A nanobody against a bacterial putative zinc ribbon domain-containing protein

Our target, a putative zinc ribbon domain-containing protein from bacteria, had this sequence: MAEFCHSCGASLADPSMKGPSAQYCKYCTDATGKLRPPAEVQKGIAQWLKSWQPGITEEQAMDRAGHYMKAMPAWAEK

The binder, a nanobody, started out as: DVQLVESGGGLVQPGGSLRLSCAASGRDFSLYAYGWFRQAPGKAREFVVAIMPNGVTFDAVSLEGRFTISRDNAKNTVYLQINSLRPEDTAVYYCASPRPSRPGGEDPDEDSFYWGQGTLVTVSS

The two are predicted to dock like this:
């Protein structure tokens, strides 16, 4: 099992993040453990970023979520 | 009983630097995100910067990158390095940690943050 979700960086040692995948947290996969499309993951990360900074727009949150994802193993460009 | 205790605030000159510390206890430190907020006199508390369990960071949209967060899992401590200090950085700085390590992706219940008591940073000429 990976130490962190390869999609969003959440700790996989946290029981509340565990799902059926060894590499991804439950919020980044469907019920079978298959990684969600990048647009769906981006939306979830954007909502989390807004919880830290509620005053940003949806456009700002989505843009920053996209940049955040590029630091993650699942989403980094080769 | 999660506790976050900030230290390192004080009086500094414009252009100076300061490092704040946040000692955390009451949870398994390495599992969680931590961040810094600040509240200037007469203003709402605002987000400054956060660090994820894997070490990736993100900062407030409006800041110029003068604030650098780091964490030391061995010491259960989060740091905030503030450079090129300006009078408008005068504020009480708060350490915070959200209850989950990442909110749910569909409809995150926005917040249960644990908060420290704050440490005052005063920037004056």
């Amino acid at each position: 099992m990976a130490e962190f979700c390869h999609s969003c960086g959440a700790s996989l040692a946290d029981p509340s993040m565990k799902g059926p995948s060894a590499q991804y947290c439950k919020y980044c996969t469907d019920a079978t453990g298959k990684l969600r499309p990048p647009a769906e993951v981006q939306k979830g990360i954007a909502q989390w970023l807004k919880s830290w900074q509620p005053g940003i727009t949806e456009e700002q949150a989505m843009d920053r979520a996209g940049h955040y994802m590029k630091a993650m193993p699942a989403w980094a460009e080769k | 009983d999660v506790q976050l205790v900030e230290s390192g605030g004080g009086l500094v000159q414009p252009g100076g630097s300061l490092r704040l510390s946040c000692a955390a206890s009451g949870r398994d430190f390495s599992l969680y995100a931590y961040g810094w907020f600040r509240q200037a006199p007469g203003k709402a508390r605002e987000f400054v910067v956060a660090i994820m369990p894997n070490g990736v960071t993100f900062d407030a949209v409006s800041l110029e990158g003068r604030f650098t967060i780091s964490r030391d899992n061995a010491k259960n401590t989060v740091y905030l390095q503030i450079n090129s200090l300006r009078p408008e950085d005068t504020a009480v700085y708060y350490c915070a940690s959200p209850r989950p390590s990442r909110p749910g992706g569909e409809d995150p219940d926005e917040d249960s943050f644990y908060w420290g008591q704050g440490t005052l940073v005063t920037v004056s000429s």

Let's begin with the site. The target's helical Trp48 and Trp52 met residues from all of the binder's CDR loops, and Trp52 also met its framework. Binder CDR2 lay against the target's Phe4, Gly9, Tyr68 and Met72, while CDR1 and CDR3 reached the target loop around Asp14. Residues are numbered sequentially along each chain, not by an antibody scheme.

Every structure and binding outcome here was predicted by computer, and none was measured in an assay. Each mutant was made from the best design so far, which I'll call the parent sequence.

Mutant 1 was N54D, in CDR2, where the binder's Asn54 rested against the target's Phe4 and Gly9. Predicted binding was much weaker, and the nanobody could not be placed on the target with confidence. Aspartate has nearly the shape of asparagine, so the likely problem was a negative charge beside a nonpolar ring, with nothing to compensate for it.

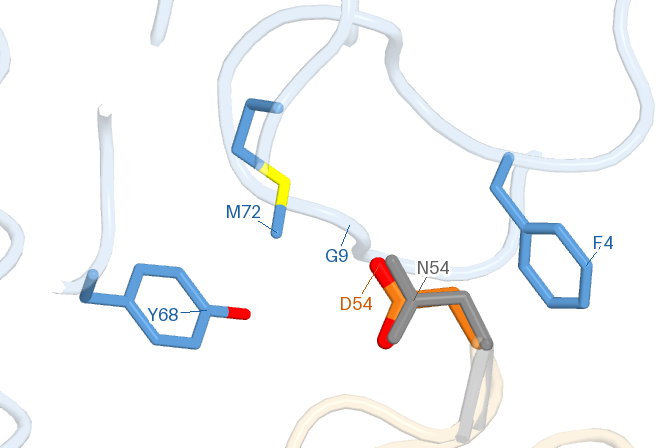
N54D laid onto the parent's pose, with the old side chain in gray, the new one in orange, and target Phe4, Gly9, Tyr68 and Met72 in blue. Each close-up shows one of several predicted models, with close polar atoms joined by dashes; the discussion ignores those that don't recur across predictions.

Mutant 2 was L31E + G105L. Binder Leu31, in CDR1, touched target Ala13 and Asp14, and Gly105, in CDR3, only grazed target Tyr27, Gly44 and Gln47. The pair made predicted binding far weaker, and no reliable pose emerged. Glutamate may have been repelled by the target's Asp14, or leucine may have been hard to fit, but we can't separate the two.

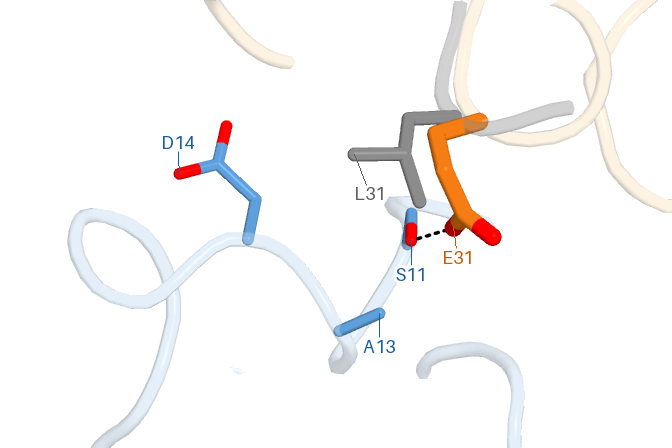
The L31E mutation beside target Ser11, Ala13 and Asp14.

Mutant 3, L31Y + D59W, again replaced the leucine facing target Ala13 and Asp14, along with CDR2's Asp59, which made a salt bridge and a backbone hydrogen bond to target Arg64. Predicted binding was stronger, and this became the parent sequence. Binder Tyr31 kept the leucine's contacts, reached target Pro15 and hydrogen-bonded to the backbone of target Ala13. Binder Trp59 retained only the backbone bond, and binder Pro98 picked up target Trp48. A ring with a hydroxyl plausibly suited that target loop, though neither mutation was tried alone.

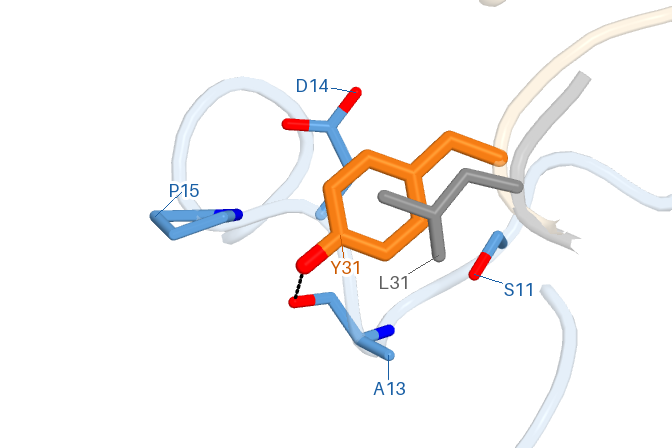
L31Y with the target's Ser11, Ala13, Asp14 and Pro15.

Mutant 4 was Y34R + F113Q. CDR1's Tyr34 had only a glancing contact with target Trp52, whereas CDR3's Phe113 lay against target Ser51 and Trp52. Here predicted binding weakened sharply. Binder Gln113 hydrogen-bonded to the backbone of target Ser51, but binder Phe47 and Phe58 came away from target Trp52. Either polar replacement could have disturbed the aromatic cluster around that tryptophan.

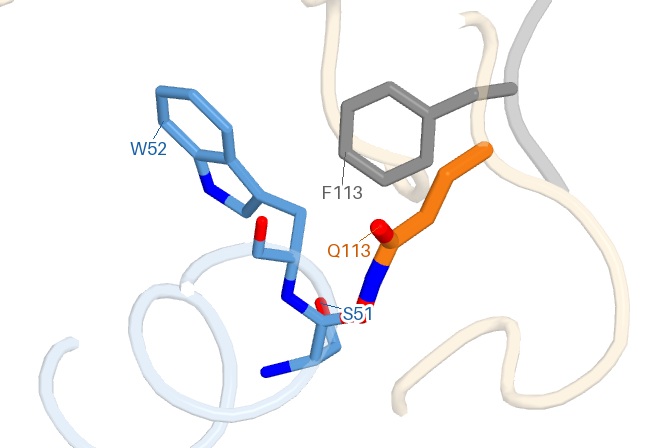
F113Q next to target Ser51 and Trp52.

Mutant 5, F113V, changed only that same binder phenylalanine on target Ser51 and Trp52. The result was weaker predicted binding. Valine still touched Trp52 but no longer Ser51. Binder Phe47 and Phe58 again lost target Trp52, and binder Trp59 lost its bond to target Arg64. Being hydrophobic was apparently not enough, and the large ring probably helped set how the nanobody sat.

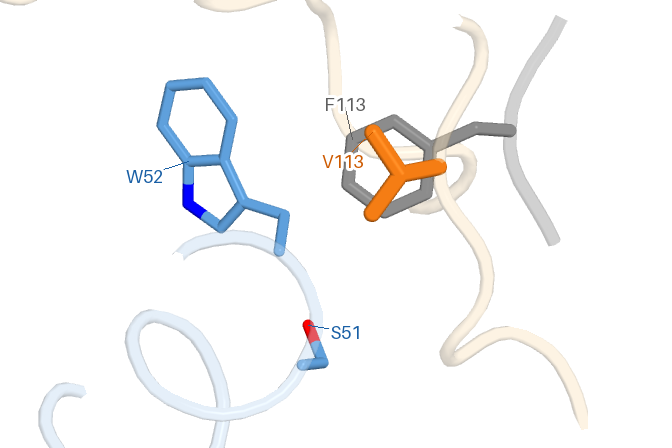
F113V next to target Ser51 and Trp52.

Mutant 6 was M52A, which shortened a CDR2 methionine that touched target Tyr68. Predicted binding grew stronger, so the mutation joined the parent sequence. Alanine still reached Tyr68, and now binder Phe58 did too, although binder Pro98 lost target Trp48. My reading is that removing a long, flexible side chain let CDR2 settle closer around the target's tyrosine.

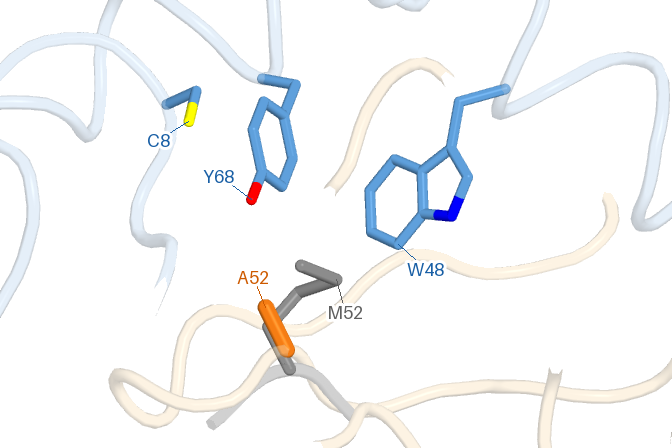
M52A among target Cys8, Trp48 and Tyr68.

Mutant 7 was Y31D + S101P. Binder Tyr31 lay along target Ala13 to Pro15, and CDR3's Ser101 hydrogen-bonded to target Asp14. Binding was predicted to be much weaker. Binder Asp31 bonded to target Ser11 instead and sat close to the like charge of target Asp14, while binder Pro101 touched target Met17 but could not donate the serine's hydrogen bond. Repulsion and the missing bond may both have contributed.

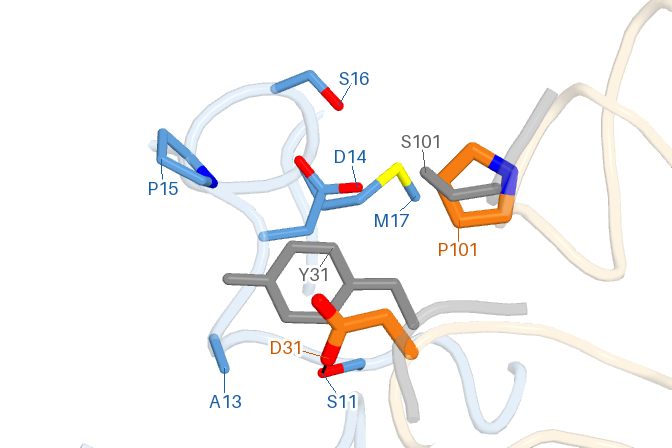
Y31D + S101P with target Ser11 and Ala13 through Met17.

Mutant 8, V56L, enlarged a CDR2 valine nestled against target Tyr68, Ala71 and Met72. Predicted binding came out weaker. Leucine touched the same residues, but binder Ala52 and Phe58 lost target Tyr68. The extra bulk seems to have held its neighbors off the surface.

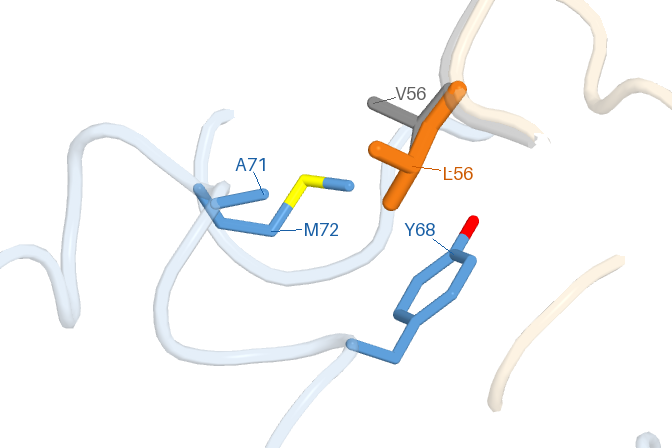
V56L against target Tyr68, Ala71 and Met72.

Mutant 9 was A50S + N54S, both in CDR2. Binder Ala50 contacted target Trp52, and binder Asn54 contacted target Phe4 and Gly9. Predicted binding was far weaker, with no trustworthy pose to inspect. A hydroxyl may have been unwelcome beside the tryptophan, or serine may have been too short to stand in for the asparagine.

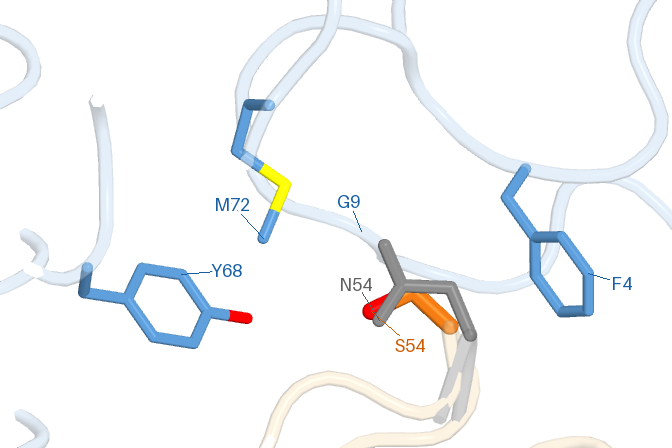
N54S laid onto the parent's pose, with target Phe4, Gly9, Tyr68 and Met72.

Mutant 10, Y31Q + P98M, replaced the binder's tyrosine on target Ala13 to Pro15 and a CDR3 proline on target Trp52. Together they weakened predicted binding. Binder Gln31 preserved the bond to the backbone of target Ala13, and binder Met98 spread over target Trp48, Ser51 and Trp52. However, the contact with target Pro15 disappeared, as did binder Ser101's bond to target Asp14, and those losses may have outweighed the added packing.

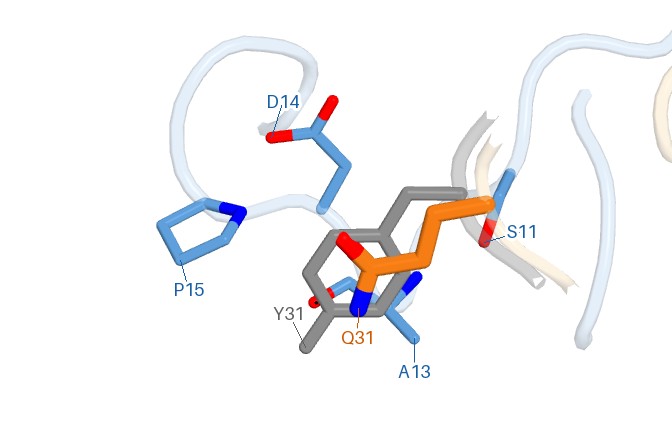
Y31Q alongside target Ser11, Ala13, Asp14 and Pro15.

Mutant 11 was N54Q + R102F. Binder Asn54 sat on target Phe4 and Gly9, and CDR3's Arg102 lay across target Met17 and Tyr27. Predicted binding was weaker than for the parent sequence. Binder Gln54 kept its neighbors and added a bond between its backbone and that of target Gly9. Binder Phe102 exchanged target Tyr27 for packing and a backbone hydrogen bond with target Trp48. Losing Tyr27 may have mattered, but the contacts don't clearly explain the result.

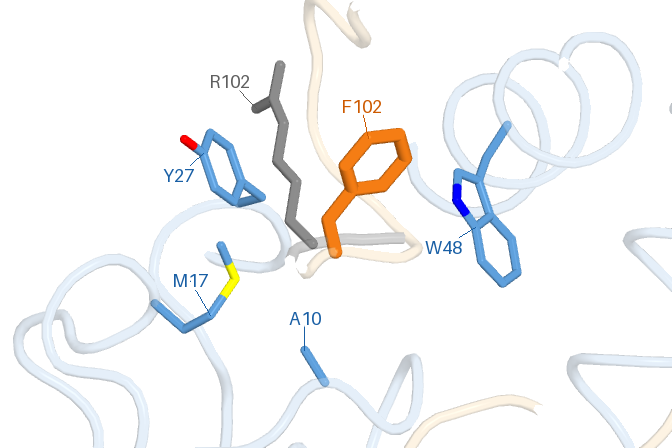
R102F among target Ala10, Met17, Tyr27 and Trp48.

Mutant 12 was A52G + G104W. Binder Ala52 touched target Tyr68, while CDR3's Gly104 just brushed target Gly44, Ile45 and Trp48. This combination gave weaker predicted binding. The new tryptophan reached target Cys8, Tyr27, Cys28 and Gly44, but binder Gly52 held no lasting contact. Perhaps the alanine's methyl group was needed, or perhaps tryptophan was too bulky.

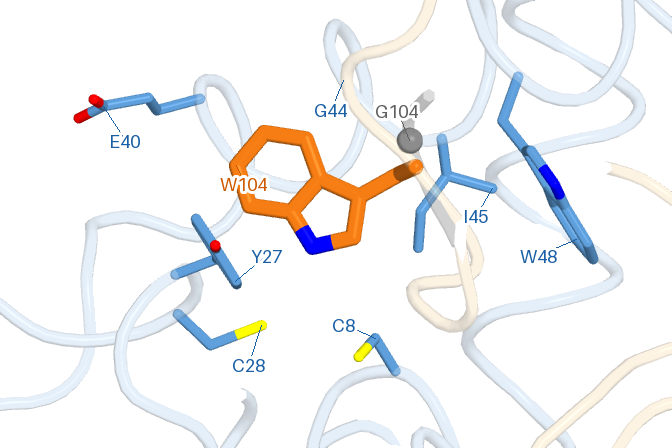
G104W with target residues including Cys8, Tyr27, Cys28, Gly44 and Trp48.

Mutant 13, Y31K + F113Y, altered the binder's rings on target Ala13 to Pro15 and on target Ser51 and Trp52. Predicted binding became much weaker, and the binding geometry was left uncertain. Lysine might have paired with target Asp14, but any such benefit was evidently too small. Removing one ring or adding a hydroxyl to the other could have been responsible.

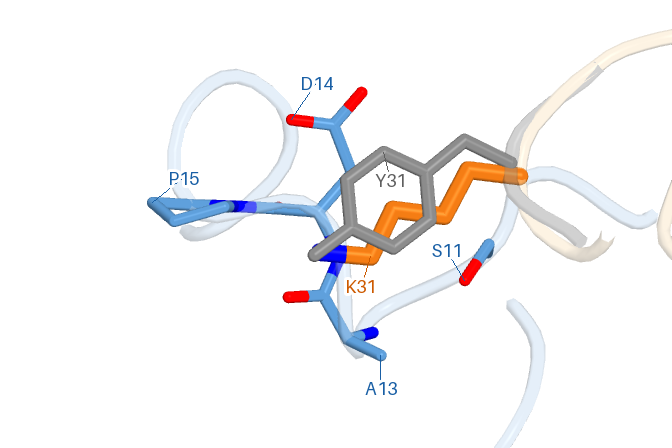
Y31K laid onto the parent's pose, with target Ser11, Ala13, Asp14 and Pro15.

Mutant 14 was Y31N + S101R, at the binder residues that hydrogen-bonded to target Ala13 and Asp14, respectively. The prediction was for far weaker binding. Binder Asn31 bonded to target Ser11 and binder Arg101 to target Ser16, and binder Pro103 lost target Cys8. As in mutant 7, new partners appeared to be poor substitutes for the original hold on this loop.

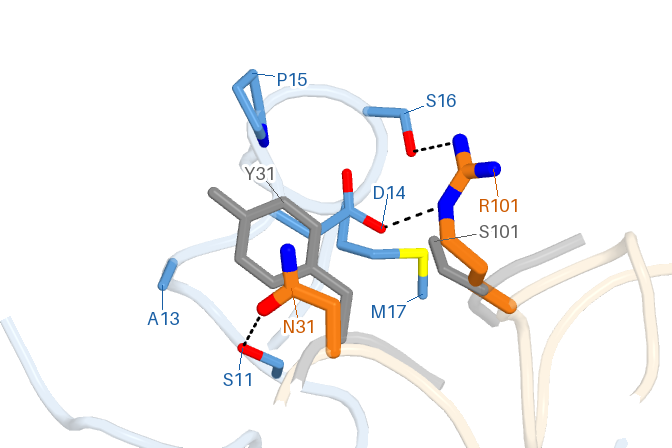
Y31N + S101R with target Ser11 and Ala13 through Met17.

Mutant 15, G104V + G105S, gave side chains to adjacent CDR3 glycines. The first had skimmed target Gly44, Ile45 and Trp48, and the second target Gln47 and Trp48. Predicted binding strengthened, and both mutations entered the parent sequence. Binder Val104 fitted against target Cys8 and Gly44. Binder Ser105 rested on target Gln47 and Trp48, with its backbone hydrogen-bonded to that of Gly44. Binder Pro108 also reached Gln47, while binder Pro53 and Val61 lost target Phe4 and Arg64, respectively. Modest side chains probably filled spare room and steadied the loop, though we can't apportion the credit.

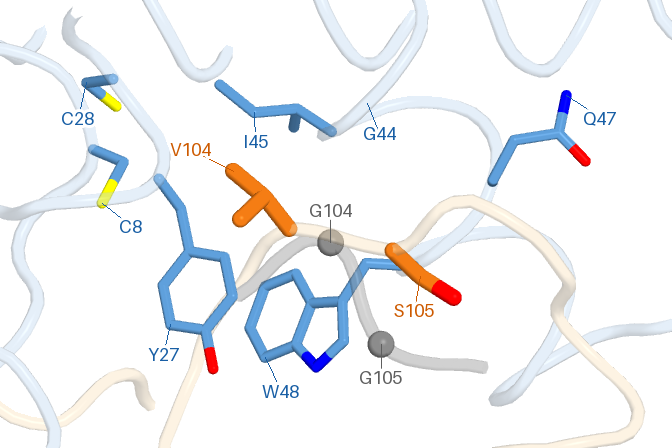
G104V + G105S with target residues including Cys8, Gly44, Gln47 and Trp48.

Mutant 16 was P53I + V104G. CDR2's Pro53 scarcely reached target Phe4, Gly9 and Ser11, and binder Val104 sat on target Cys8 and Gly44. Predicted binding was a great deal weaker. Isoleucine made little contact, glycine gave up the valine's packing, and binder Tyr31 lost its bond to target Ala13 and its contacts with Asp14 and Pro15. That fits a useful role for the valine, but removing a rigid proline could also have shifted the loops.

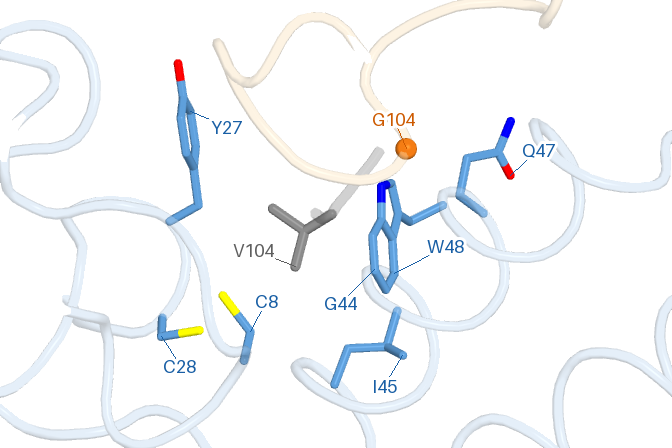
V104G with target residues including Cys8, Gly44 and Trp48.

Mutant 17 was A50S + S105F. Binder Ala50 touched target Trp52, and binder Ser105 engaged target Gly44, Gln47 and Trp48. Weaker predicted binding followed. Phenylalanine kept the serine's interactions and added target Ser51, and binder Arg102 and Glu106 gained polar links to target Tyr27 and Arg36. Yet binder Ala33 left target Trp48 and Trp52, and binder Phe58 left target Tyr68. The aromatic core may have mattered more than those gains.

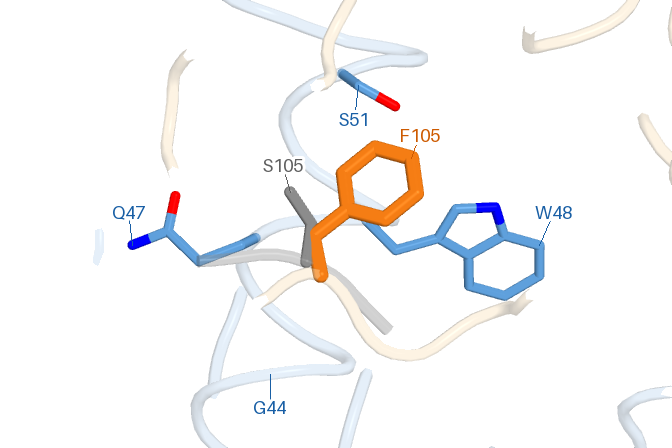
S105F beside target Gly44, Gln47, Trp48 and Ser51.

Mutant 18, S30L, replaced a CDR1 serine that hardly contacted target Ser11. Predicted binding turned out much weaker. Leucine made no more contact than serine had, but over in CDR3, Ser105 lost its bond to target Gly44, and binder Pro108 and Asp111 lost target Gln47 and Ser51. The local contacts don't explain this, and the effect may have been indirect.

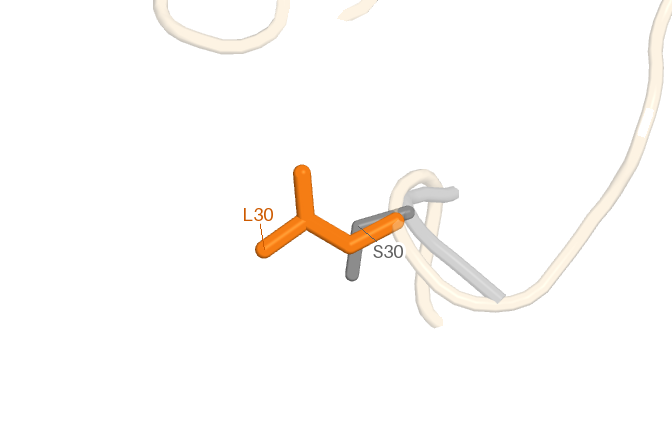
The binder's S30L mutation, with no target residue near enough to draw.

The best design overall was mutant 15, which carried L31Y + M52A + D59W + G104V + G105S. Its predicted binding was much stronger than the starting design's, and its interface was modelled with confidence.

Its sequence was: DVQLVESGGGLVQPGGSLRLSCAASGRDFSYYAYGWFRQAPGKAREFVVAIAPNGVTFWAVSLEGRFTISRDNAKNTVYLQINSLRPEDTAVYYCASPRPSRPVSEDPDEDSFYWGQGTLVTVSS

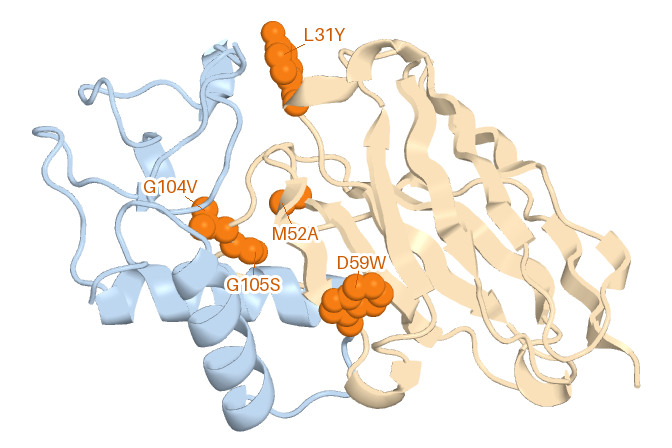
The whole final complex, with the target in pale blue, the binder in pale orange and the side chains that differ from the start as orange spheres.

So what did this target want from a binder? The predictions favored a nonpolar cradle around target Trp48 and Trp52, built from binder Ala33, Phe37, Phe47, Ala50, Phe58, Pro98, Pro103 and Phe113. Single mutations gave the clearest evidence on size: phenylalanine over valine at binder position 113 and, beside target Tyr68, alanine over methionine at 52 and valine over leucine at 56. By target Phe4 and Gly9, neutral asparagine was favored over aspartate at binder position 54.

Paired mutations gave less certain guidance. They favored tyrosine at binder position 31, spanning target Ala13 to Pro15, and a small hydrogen-bond donor, serine, at 101 for target Asp14. They also favored keeping binder Arg102 across target Met17 and Tyr27, with modest side chains, valine and serine, at binder positions 104 and 105 near target Gly44.

The predictions argued against negative charge facing target Asp14 or Phe4, extra bulk beside target Tyr68, and leucine at binder position 30. They also argued against gaining new contacts at the cost of the packing around the target's aromatic residues.